# Nanobody swaps against an HPt domain-containing protein

Target, an HPt domain-containing protein from unclassified Gammaproteobacteria: MINLNYLKTIFGDDQKEINEFLNLFVNSAQKSVQEIEQATQNKNVRLLKFQLHKLKGSAGNSGFVKLADVCQQAEDHIEQQDWTLIARDCLEIKNYILRLENEVAKKSIACS

Starting nanobody, numbered sequentially: QVQLVESGGGLAKPGGSLRLSCVATGTIKNINSVGWYRQAPGKDRELVAEIVAGILTNYADSVKGRFTISRDDAKNAVYLQMSDLKSEDTAVYYCNIEEIKDPLRVYDTYDYWGQGTRVTVSS

Folding the sequences together gives this model.
Amino acid sequence: MINLNYLKTIFGDDQKEINEFLNLFVNSAQKSVQEIEQATQNKNVRLLKFQLHKLKGSAGNSGFVKLADVCQQAEDHIEQQDWTLIARDCLEIKNYILRLENEVAKKSIACS
Amino acid sequence: QVQLVESGGGLAKPGGSLRLSCVATGTIKNINSVGWYRQAPGKDRELVAEIVAGILTNYADSVKGRFTISRDDAKNAVYLQMSDLKSEDTAVYYCNIEEIKDPLRVYDTYDYWGQGTRVTVSS
């Protein structure tokens, strides 16, 4: 799930900077998940589109192509007004970020 | 082997209340949705209420404002509070829990169903 080769095109072989970036991304993405869940619960289309577009952009720029694809899928389901599918997409996004958090934590422990 | 056990059905008068309970007899790791369905004699099973992804609650139009779904994760339980009961609510009520086998494949699911609990509303 972490594309190290892609991140090296941005940061070179600086593993400390890559790890710092990954931690910052995870922290920001966790806040986005909270906003996405609240917007879905309240059926707030404007806020939901904003948060999904933002997360899609940051995921794509960070090499998380699958996460960006799930964000796009959620945007498509908003256009269909299918809230059950939107809620399932939000769960997939949340689960992706949870796994990423664990993967980033494993890298930090192993480097210690 | 997980089994869902419903309880709380029975006979009620119009305007009355019942509370249905559904308890799982094992661990379900990754729940996508929980719900209550009902089947009246000669009719198809229909959705009554559901909680999807822990964040979206849906009700059938015929029960909005009268029924409330809830869950207790610590007890592995799902509830349906039924108020202002009507004769058309007479049915067998089924608990459903939808499990996700892989957290990153939220559409690849397995459904658990209870055996049903009968609700009869008559004067």
């Amino acid at each position: 799930m972490i594309n190290l080769n892609y991140l090296k095109t941005i940061f070179g072989d600086d593993q400390k900077e890559i790890n710092e970036f990954l931690n910052l991304f995870v922290n920001s993405a966790q806040k986005s998940v909270q906003e996405i869940e609240q917007a879905t619960q309240n059926k707030n289309v404007r806020l939901l589109k904003f948060q999904l577009h933002k997360l899609k952009g940051s995921a794509g720029n960070s090499g998380f192509v699958k996460l960006a694809d799930v964000c796009q899928q959620a945007e498509d389901h908003i256009e269909q007004q299918d809230w059950t599918l939107i809620a399932r997409d939000c769960l997939e996004i949340k689960n992706y970020i949870l796994r990423l958090e664990n993967e980033v934590a494993k890298k930090s422990i192993a480097c210690s | 082997q997980v089994q869902l056990v419903e309880s709380g059905g029975g006979l009620a008068k119009p305007g009355g209340s019942l509370r249905l309970s559904c308890v799982a007899t094992g661990t379900i790791k990754n729940i996508n949705s929980v719900g209550w369905y009902r089947q009246a004699p000669g009719k198809d099973r229909e959705l009554v209420a559901e909680i999807v992804a822990g964040i979206l609650t849906n009700y059938a139009d015929s029960v909005k404002g009268r029924f409330t779904i809830s869950r207790d994760d610590a007890k592995n339980a799902v509830y349906l509070q039924m108020s202002d009961l009507k004769s058309e609510d007479t049915a067998v009520y089924y608990c459903n829990i939808e499990e996700i086998k892989d957290p990153l494949r939220v559409y690849d699911t397995y459904d658990y169903w209870g055996q049903g609990t009968r609700v009869t509303v008559s004067s």

All structures and binding changes here were predicted by a model, and none was measured.

## Ile31Val

The binder's Ile31, in CDR1, grazed target Leu91. Following Ile31Val, predicted binding was essentially unaltered, so the starting design remained the incumbent. Valine made no consistent target contact, suggesting that the original touch mattered little.

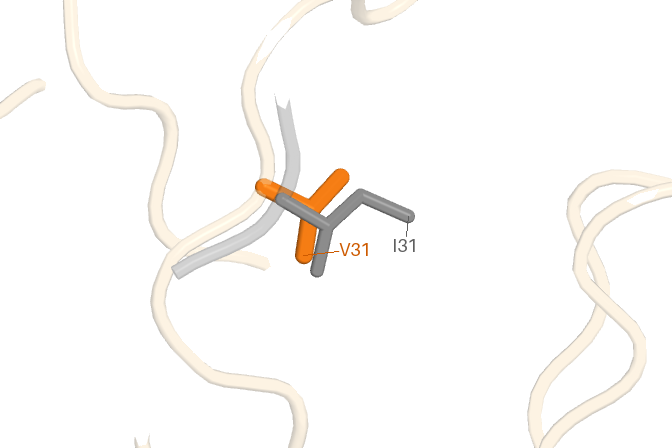
Ile31Val, with the old side chain gray and the new one orange; target residues are blue in close-ups, but none was near enough here. Only one of the repeated predictions is pictured each time, with dashes for its possible hydrogen bonds; a bond that most other predictions lack is treated as absent in the text.

## Ala53Val/Tyr107Asn

Ala53 in CDR2 lay against target Ala87 and Leu91, while Tyr107 in CDR3 contacted target Leu85 and Arg88 and hydrogen-bonded to Asp89 and the Leu85 backbone. When introduced together, the swaps severely impaired predicted binding and were dropped. The mutant could not be placed reliably. Crowding by valine or loss of tyrosine's reach could have been responsible.

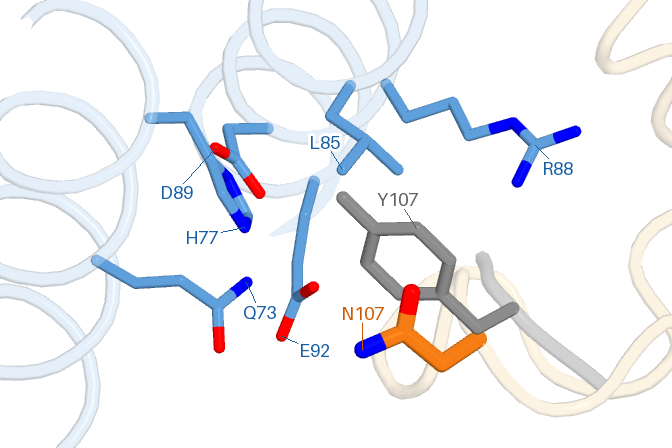
Tyr107Asn near target Leu85, Arg88 and Asp89.

## Ile31Val/Ile55Met

Ile31 brushed target Leu91, and Ile55 in CDR2 rested on target Glu37, Thr40 and Ala87. Computationally, this mutant bound comparably to the incumbent, which stayed. Val31 again had no lasting contact. Methionine traded Ala87 for target Cys90 and Leu91, while binder Asn32 and Val52 lost contacts, so gains and losses may have cancelled.

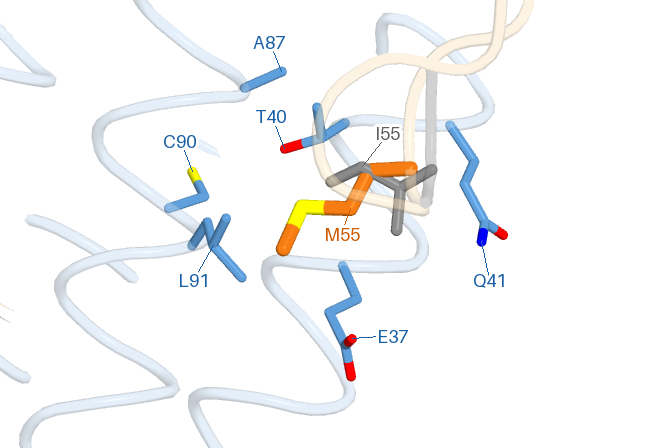
Ile55Met with target Glu37, Thr40, Cys90 and Leu91.

## Ile55Ser/Asn58His

Ile55 covered target Glu37, Thr40 and Ala87, and Asn58, also in CDR2, hydrogen-bonded to target Thr84. Against the incumbent, the pair likely lost on binding by a wide margin and was discarded. No trustworthy binding position emerged. Serine probably supplied too little nonpolar surface, though histidine may also have disrupted the hydrogen bond.

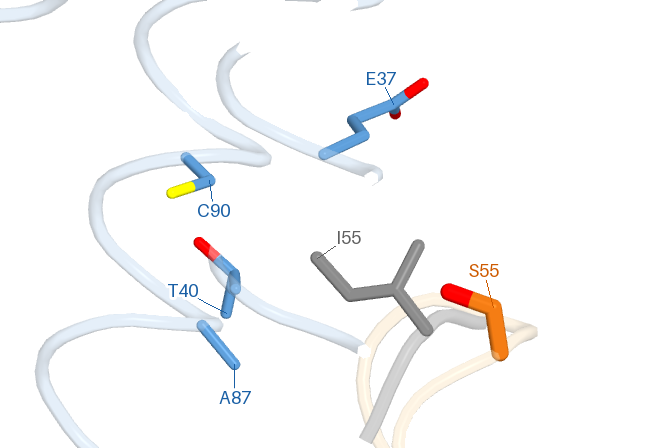
Ile55Ser laid onto the earlier design's pose, beside target Glu37, Thr40 and Ala87.

## Asn58Leu/Asp102Ser

Asn58 hydrogen-bonded to target Thr84, and Asp102 in CDR3 lightly touched target Arg99. These swaps were expected to weaken the complex and were not kept. Leucine only skimmed target Lys43 and Thr84, and serine had no steady partner. Leucine's side chain cannot hydrogen-bond, a plausible cause, but the removed negative charge could also have mattered.

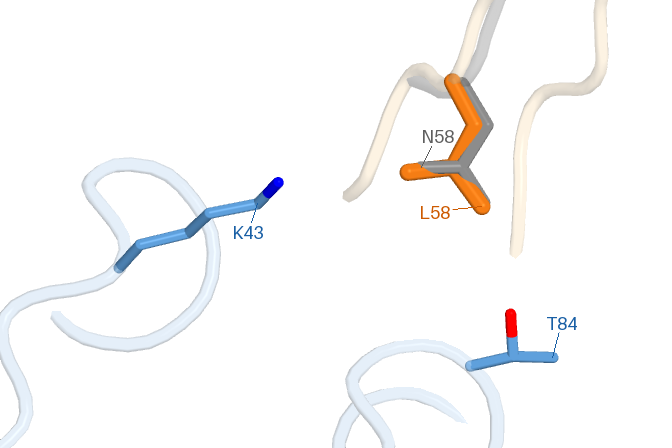
Asn58Leu near target Lys43 and Thr84.

## Val52Ser/Tyr107Ser

Val52 in CDR2 leaned on target Thr84, while Tyr107 engaged target Leu85, Arg88 and Asp89. According to the prediction, the swaps made the binder far worse at holding the target, and the incumbent stood. The modelled complex was too uncertain to read. Both serines removed nonpolar surface, and Ser107 was presumably too short to make tyrosine's hydrogen bonds.

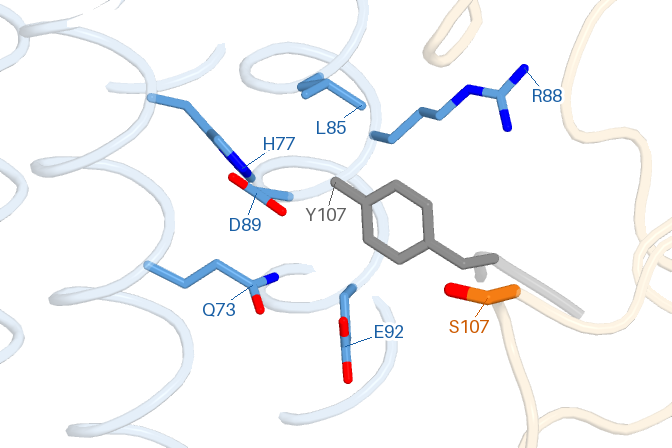
Tyr107Ser laid onto the earlier design's pose, near target Leu85, Arg88 and Asp89.

## Asn32Tyr

Asn32 in CDR1 sat against target Arg88. Following Asn32Tyr, predicted binding was sharply reduced, and the mutant was rejected. The model could not settle on a reliable complex. A large ring may not have fitted beside that arginine, which binder Glu98, Val106 and Tyr107 also contacted.

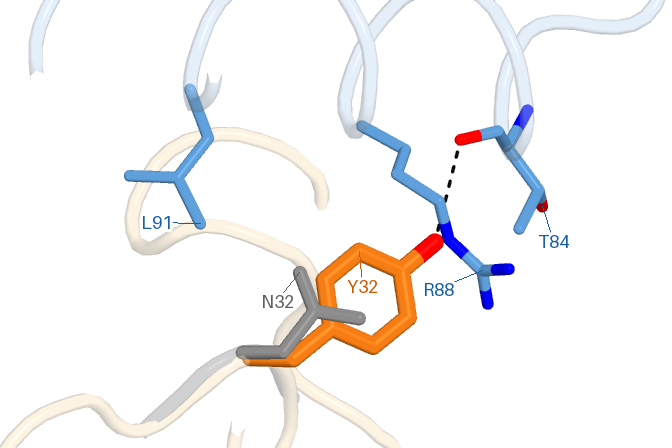
Asn32Tyr with target Thr84, Arg88 and Leu91.

## Ile31Thr/Ile55Phe

Ile31 just reached target Leu91, and Ile55 contacted target Glu37, Thr40 and Ala87. When introduced into this binder, the pair improved predicted binding, and the mutant became the incumbent. Threonine kept the faint Leu91 touch. Phenylalanine retained all three of isoleucine's partners and added target Cys90. Its broad ring plausibly filled that patch better, although neither swap was tested alone.

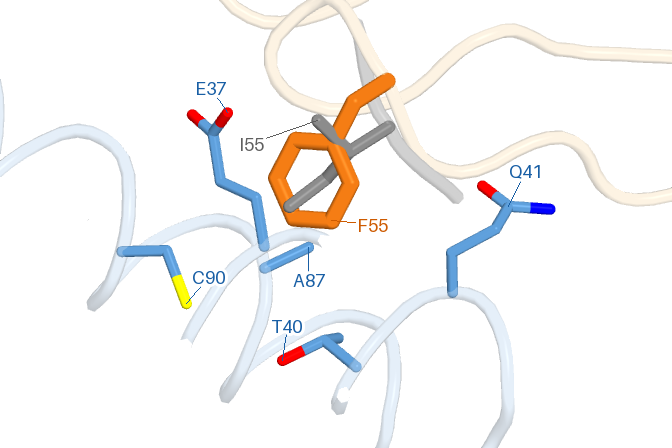
Ile55Phe among target Glu37, Thr40, Ala87 and Cys90.

## Phe55Trp/Glu98Asp

Phe55 spanned target Glu37, Thr40, Ala87 and Cys90, and Glu98 in CDR3 formed a salt bridge with target Arg88. Computationally, the mutant bound less favorably than the incumbent and was set aside. Tryptophan gained target Gln41 but left Glu37 and Cys90, aspartate only grazed Arg88, and binder Val52 and Ile100 lost contacts. The ring may have been too large, the acid too short, or both.

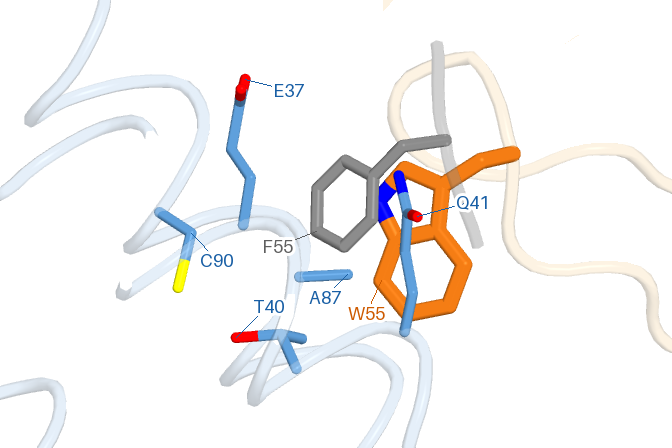
Phe55Trp with target Glu37, Thr40, Gln41, Ala87 and Cys90.

## Phe55Ala

Phe55 lay across target Glu37, Thr40, Ala87 and Cys90. Against the incumbent, Phe55Ala likely lost heavily on binding, so phenylalanine stayed. No dependable binding arrangement was found. This lone swap suggested that the patch needed substantial nonpolar bulk, which a methyl group could not provide.

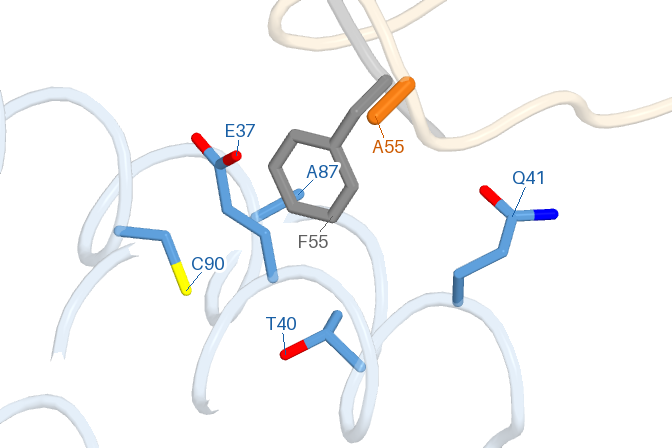
Phe55Ala laid onto the earlier design's pose, by target Glu37, Thr40, Ala87 and Cys90.

## Leu56Val/Pro103Glu

Leu56 in CDR2 contacted target Trp83 and Ala87. Pro103 in CDR3 rested against target Asn95 and hydrogen-bonded to it through the backbone. The pair was expected to weaken the complex greatly and was dropped. Valine lost Trp83, while glutamate kept the Asn95 contacts and added a salt bridge to target Arg99. That bridge apparently could not offset the loss of leucine's reach or proline's rigidity.

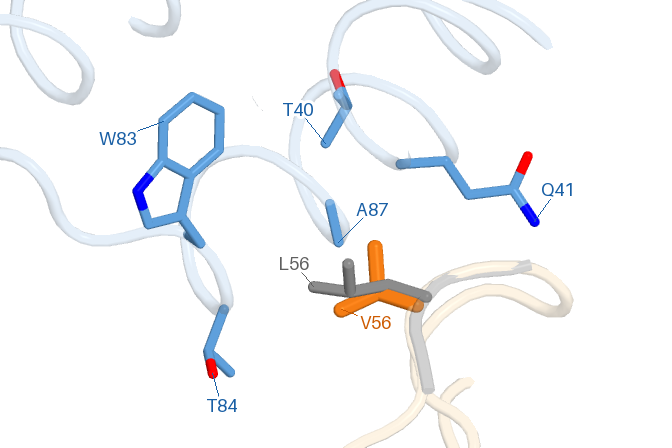
Leu56Val near target Trp83 and Ala87.

## Asn32Val

Asn32 contacted target Arg88. According to the prediction, Asn32Val made the binder better at holding the target, and this mutant took over as the incumbent. Valine kept Arg88 and added target Leu91, which binder Ile100 no longer pressed against. A compact nonpolar group probably suited the leucine and the arginine's hydrocarbon stem without tyrosine's bulk.

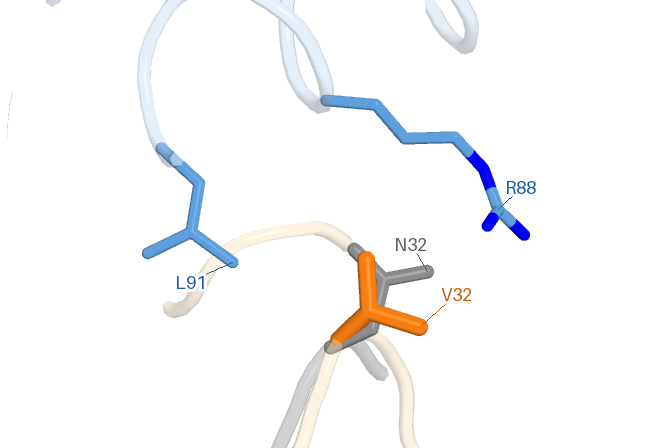
Asn32Val beside target Arg88 and Leu91.

## Ile100Ala

Ile100 in CDR3 made only glancing contact with target Leu91 and Asn95. Following Ile100Ala, predicted binding was enhanced, and the swap joined the incumbent. Alanine had no regular target partner, so its contacts did not explain the gain. Trimming the side chain may have let the loop settle more comfortably.

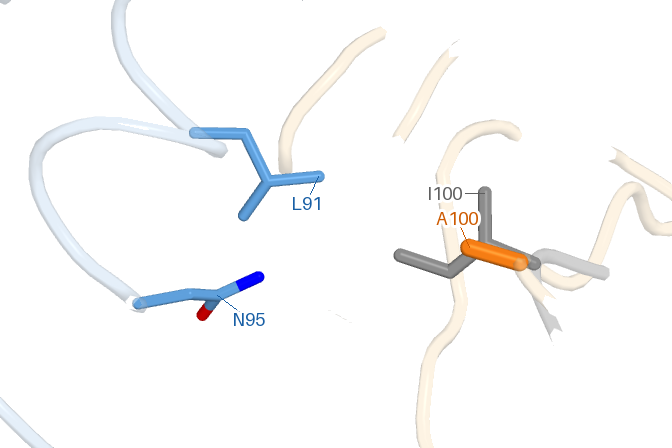
Ile100Ala near target Leu91 and Asn95.

## Asp102Gly/Leu104Phe

In the incumbent, Asp102 formed a salt bridge with target Arg99, and Leu104 in CDR3 nestled against target Asn95, Tyr96 and Arg99. Introduced together, the swaps impaired predicted binding and were not retained. Glycine gave up the bridge, phenylalanine kept leucine's partners, and binder Ala53 lost target Leu91. The missing charge, a looser loop or the bulkier ring could each have contributed.

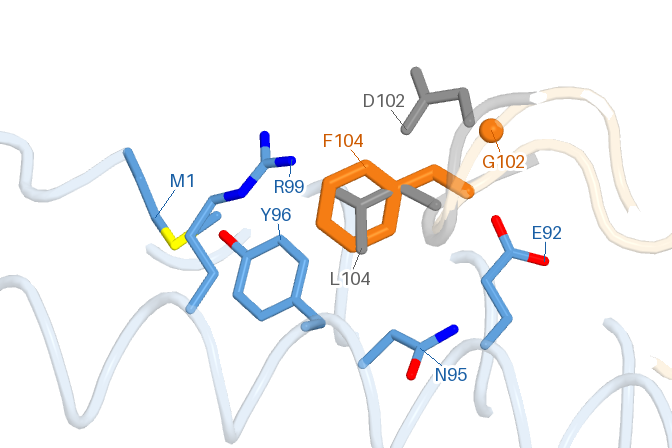
Leu104Phe and Asp102Gly with target Asn95, Tyr96 and Arg99.

## Leu56Ala/Pro103Thr

Leu56 touched target Trp83 and Ala87, and Pro103 engaged target Asn95. Computationally, the mutant bound unfavorably compared with the incumbent, which remained. Alanine lost Trp83 and merely brushed Ala87, while threonine kept Asn95 and hydrogen-bonded to target Arg99. Binder Phe55 gained target Gln41, but binder Asn58 lost its hydrogen bond. Again, a new Arg99 contact seemed insufficient to repay shortening Leu56 and replacing proline.

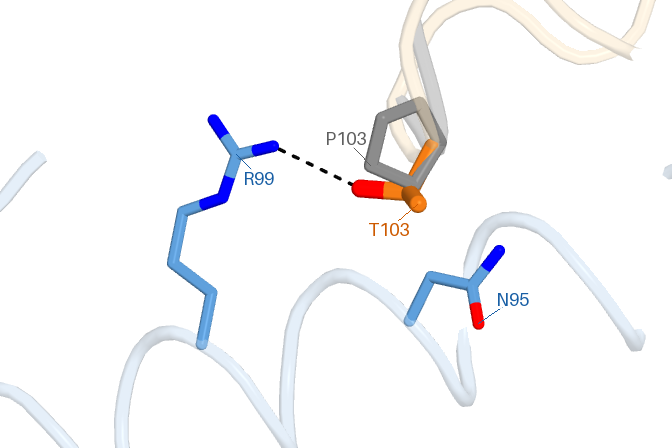
Pro103Thr with target Asn95 and Arg99.

## Asn58Phe/Leu104Phe

Asn58 hydrogen-bonded to target Thr84, and Leu104 met target Asn95, Tyr96 and Arg99. Against the incumbent, this pair likely lost badly on binding and was discarded. Phe58 scarcely reached Thr84, and Phe104 added no partners. As in the other Leu104Phe mutant, binder Ala53 lost target Leu91. The missing hydrogen bond was a likely cost, though the ring at 104 may also have shifted the binder.

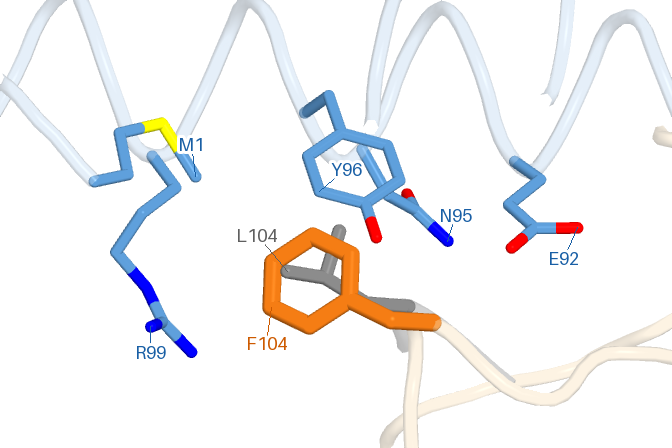
Leu104Phe near target Asn95, Tyr96 and Arg99.

## Ala53Pro

Ala53 sat against target Ala87 and Leu91. Ala53Pro was expected to weaken the complex severely, so alanine stayed. Proline kept both partners, but binder Val52 lost target Thr84 and Ala87, binder Phe55 lost target Glu37, and binder Leu56 gained target Gln41. The extra bulk or constrained backbone probably displaced CDR2.

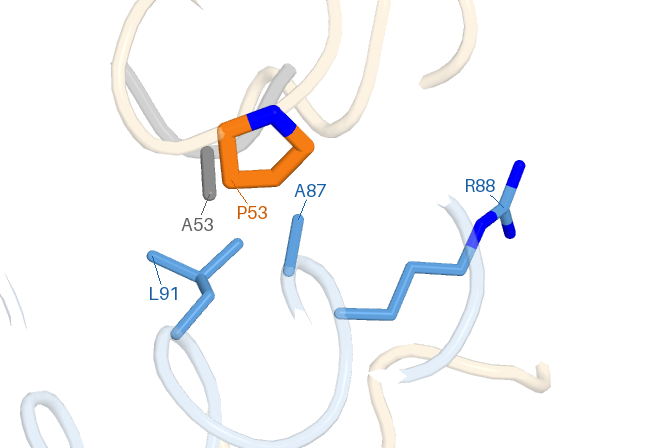
Ala53Pro with target Ala87, Arg88 and Leu91.

## The final design and what the target wants

The best design carried Ile31Thr/Asn32Val/Ile55Phe/Ile100Ala. It had a confidently modelled interface and was predicted to bind far better than the starting nanobody.

Final sequence: QVQLVESGGGLAKPGGSLRLSCVATGTIKNTVSVGWYRQAPGKDRELVAEIVAGFLTNYADSVKGRFTISRDDAKNAVYLQMSDLKSEDTAVYYCNIEEAKDPLRVYDTYDYWGQGTRVTVSS

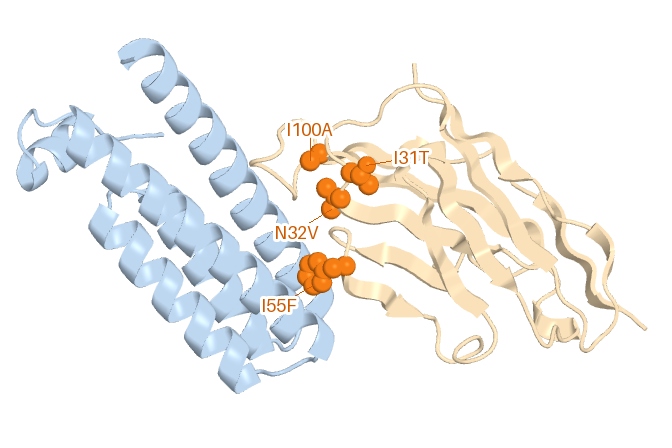
The final complex, with the target pale blue, the binder pale orange and side chains that differ from the start as orange spheres.

The predictions favored closely fitted nonpolar side chains against the target's helices. Binder position 55 needed bulk over target Glu37, Thr40, Ala87 and Cys90, and the best design used phenylalanine. Position 32 favored compact valine against target Arg88 and Leu91, while position 100 did better with alanine than isoleucine. The binder's Val52, Ala53, Leu56, Pro103, Leu104 and Val106 supplied the remaining packing, though Val106 was never varied.

The favored designs also kept their polar anchors: binder Asn58 to target Thr84, Glu98 to target Arg88, Asp102 to target Arg99, the Pro103 backbone to target Asn95, and Tyr107 to target Leu85 and Asp89. These positions were changed only in double mutants, leaving their individual worth uncertain.

The clearest swaps to avoid were Asn32Tyr, Ala53Pro and Phe55Ala, each sharply unfavorable alone. Paired swaps also argued against shortening binder Leu56 or Tyr107, replacing Asn58 or enlarging Leu104. The predictions rewarded added contacts mainly when the surrounding fit survived.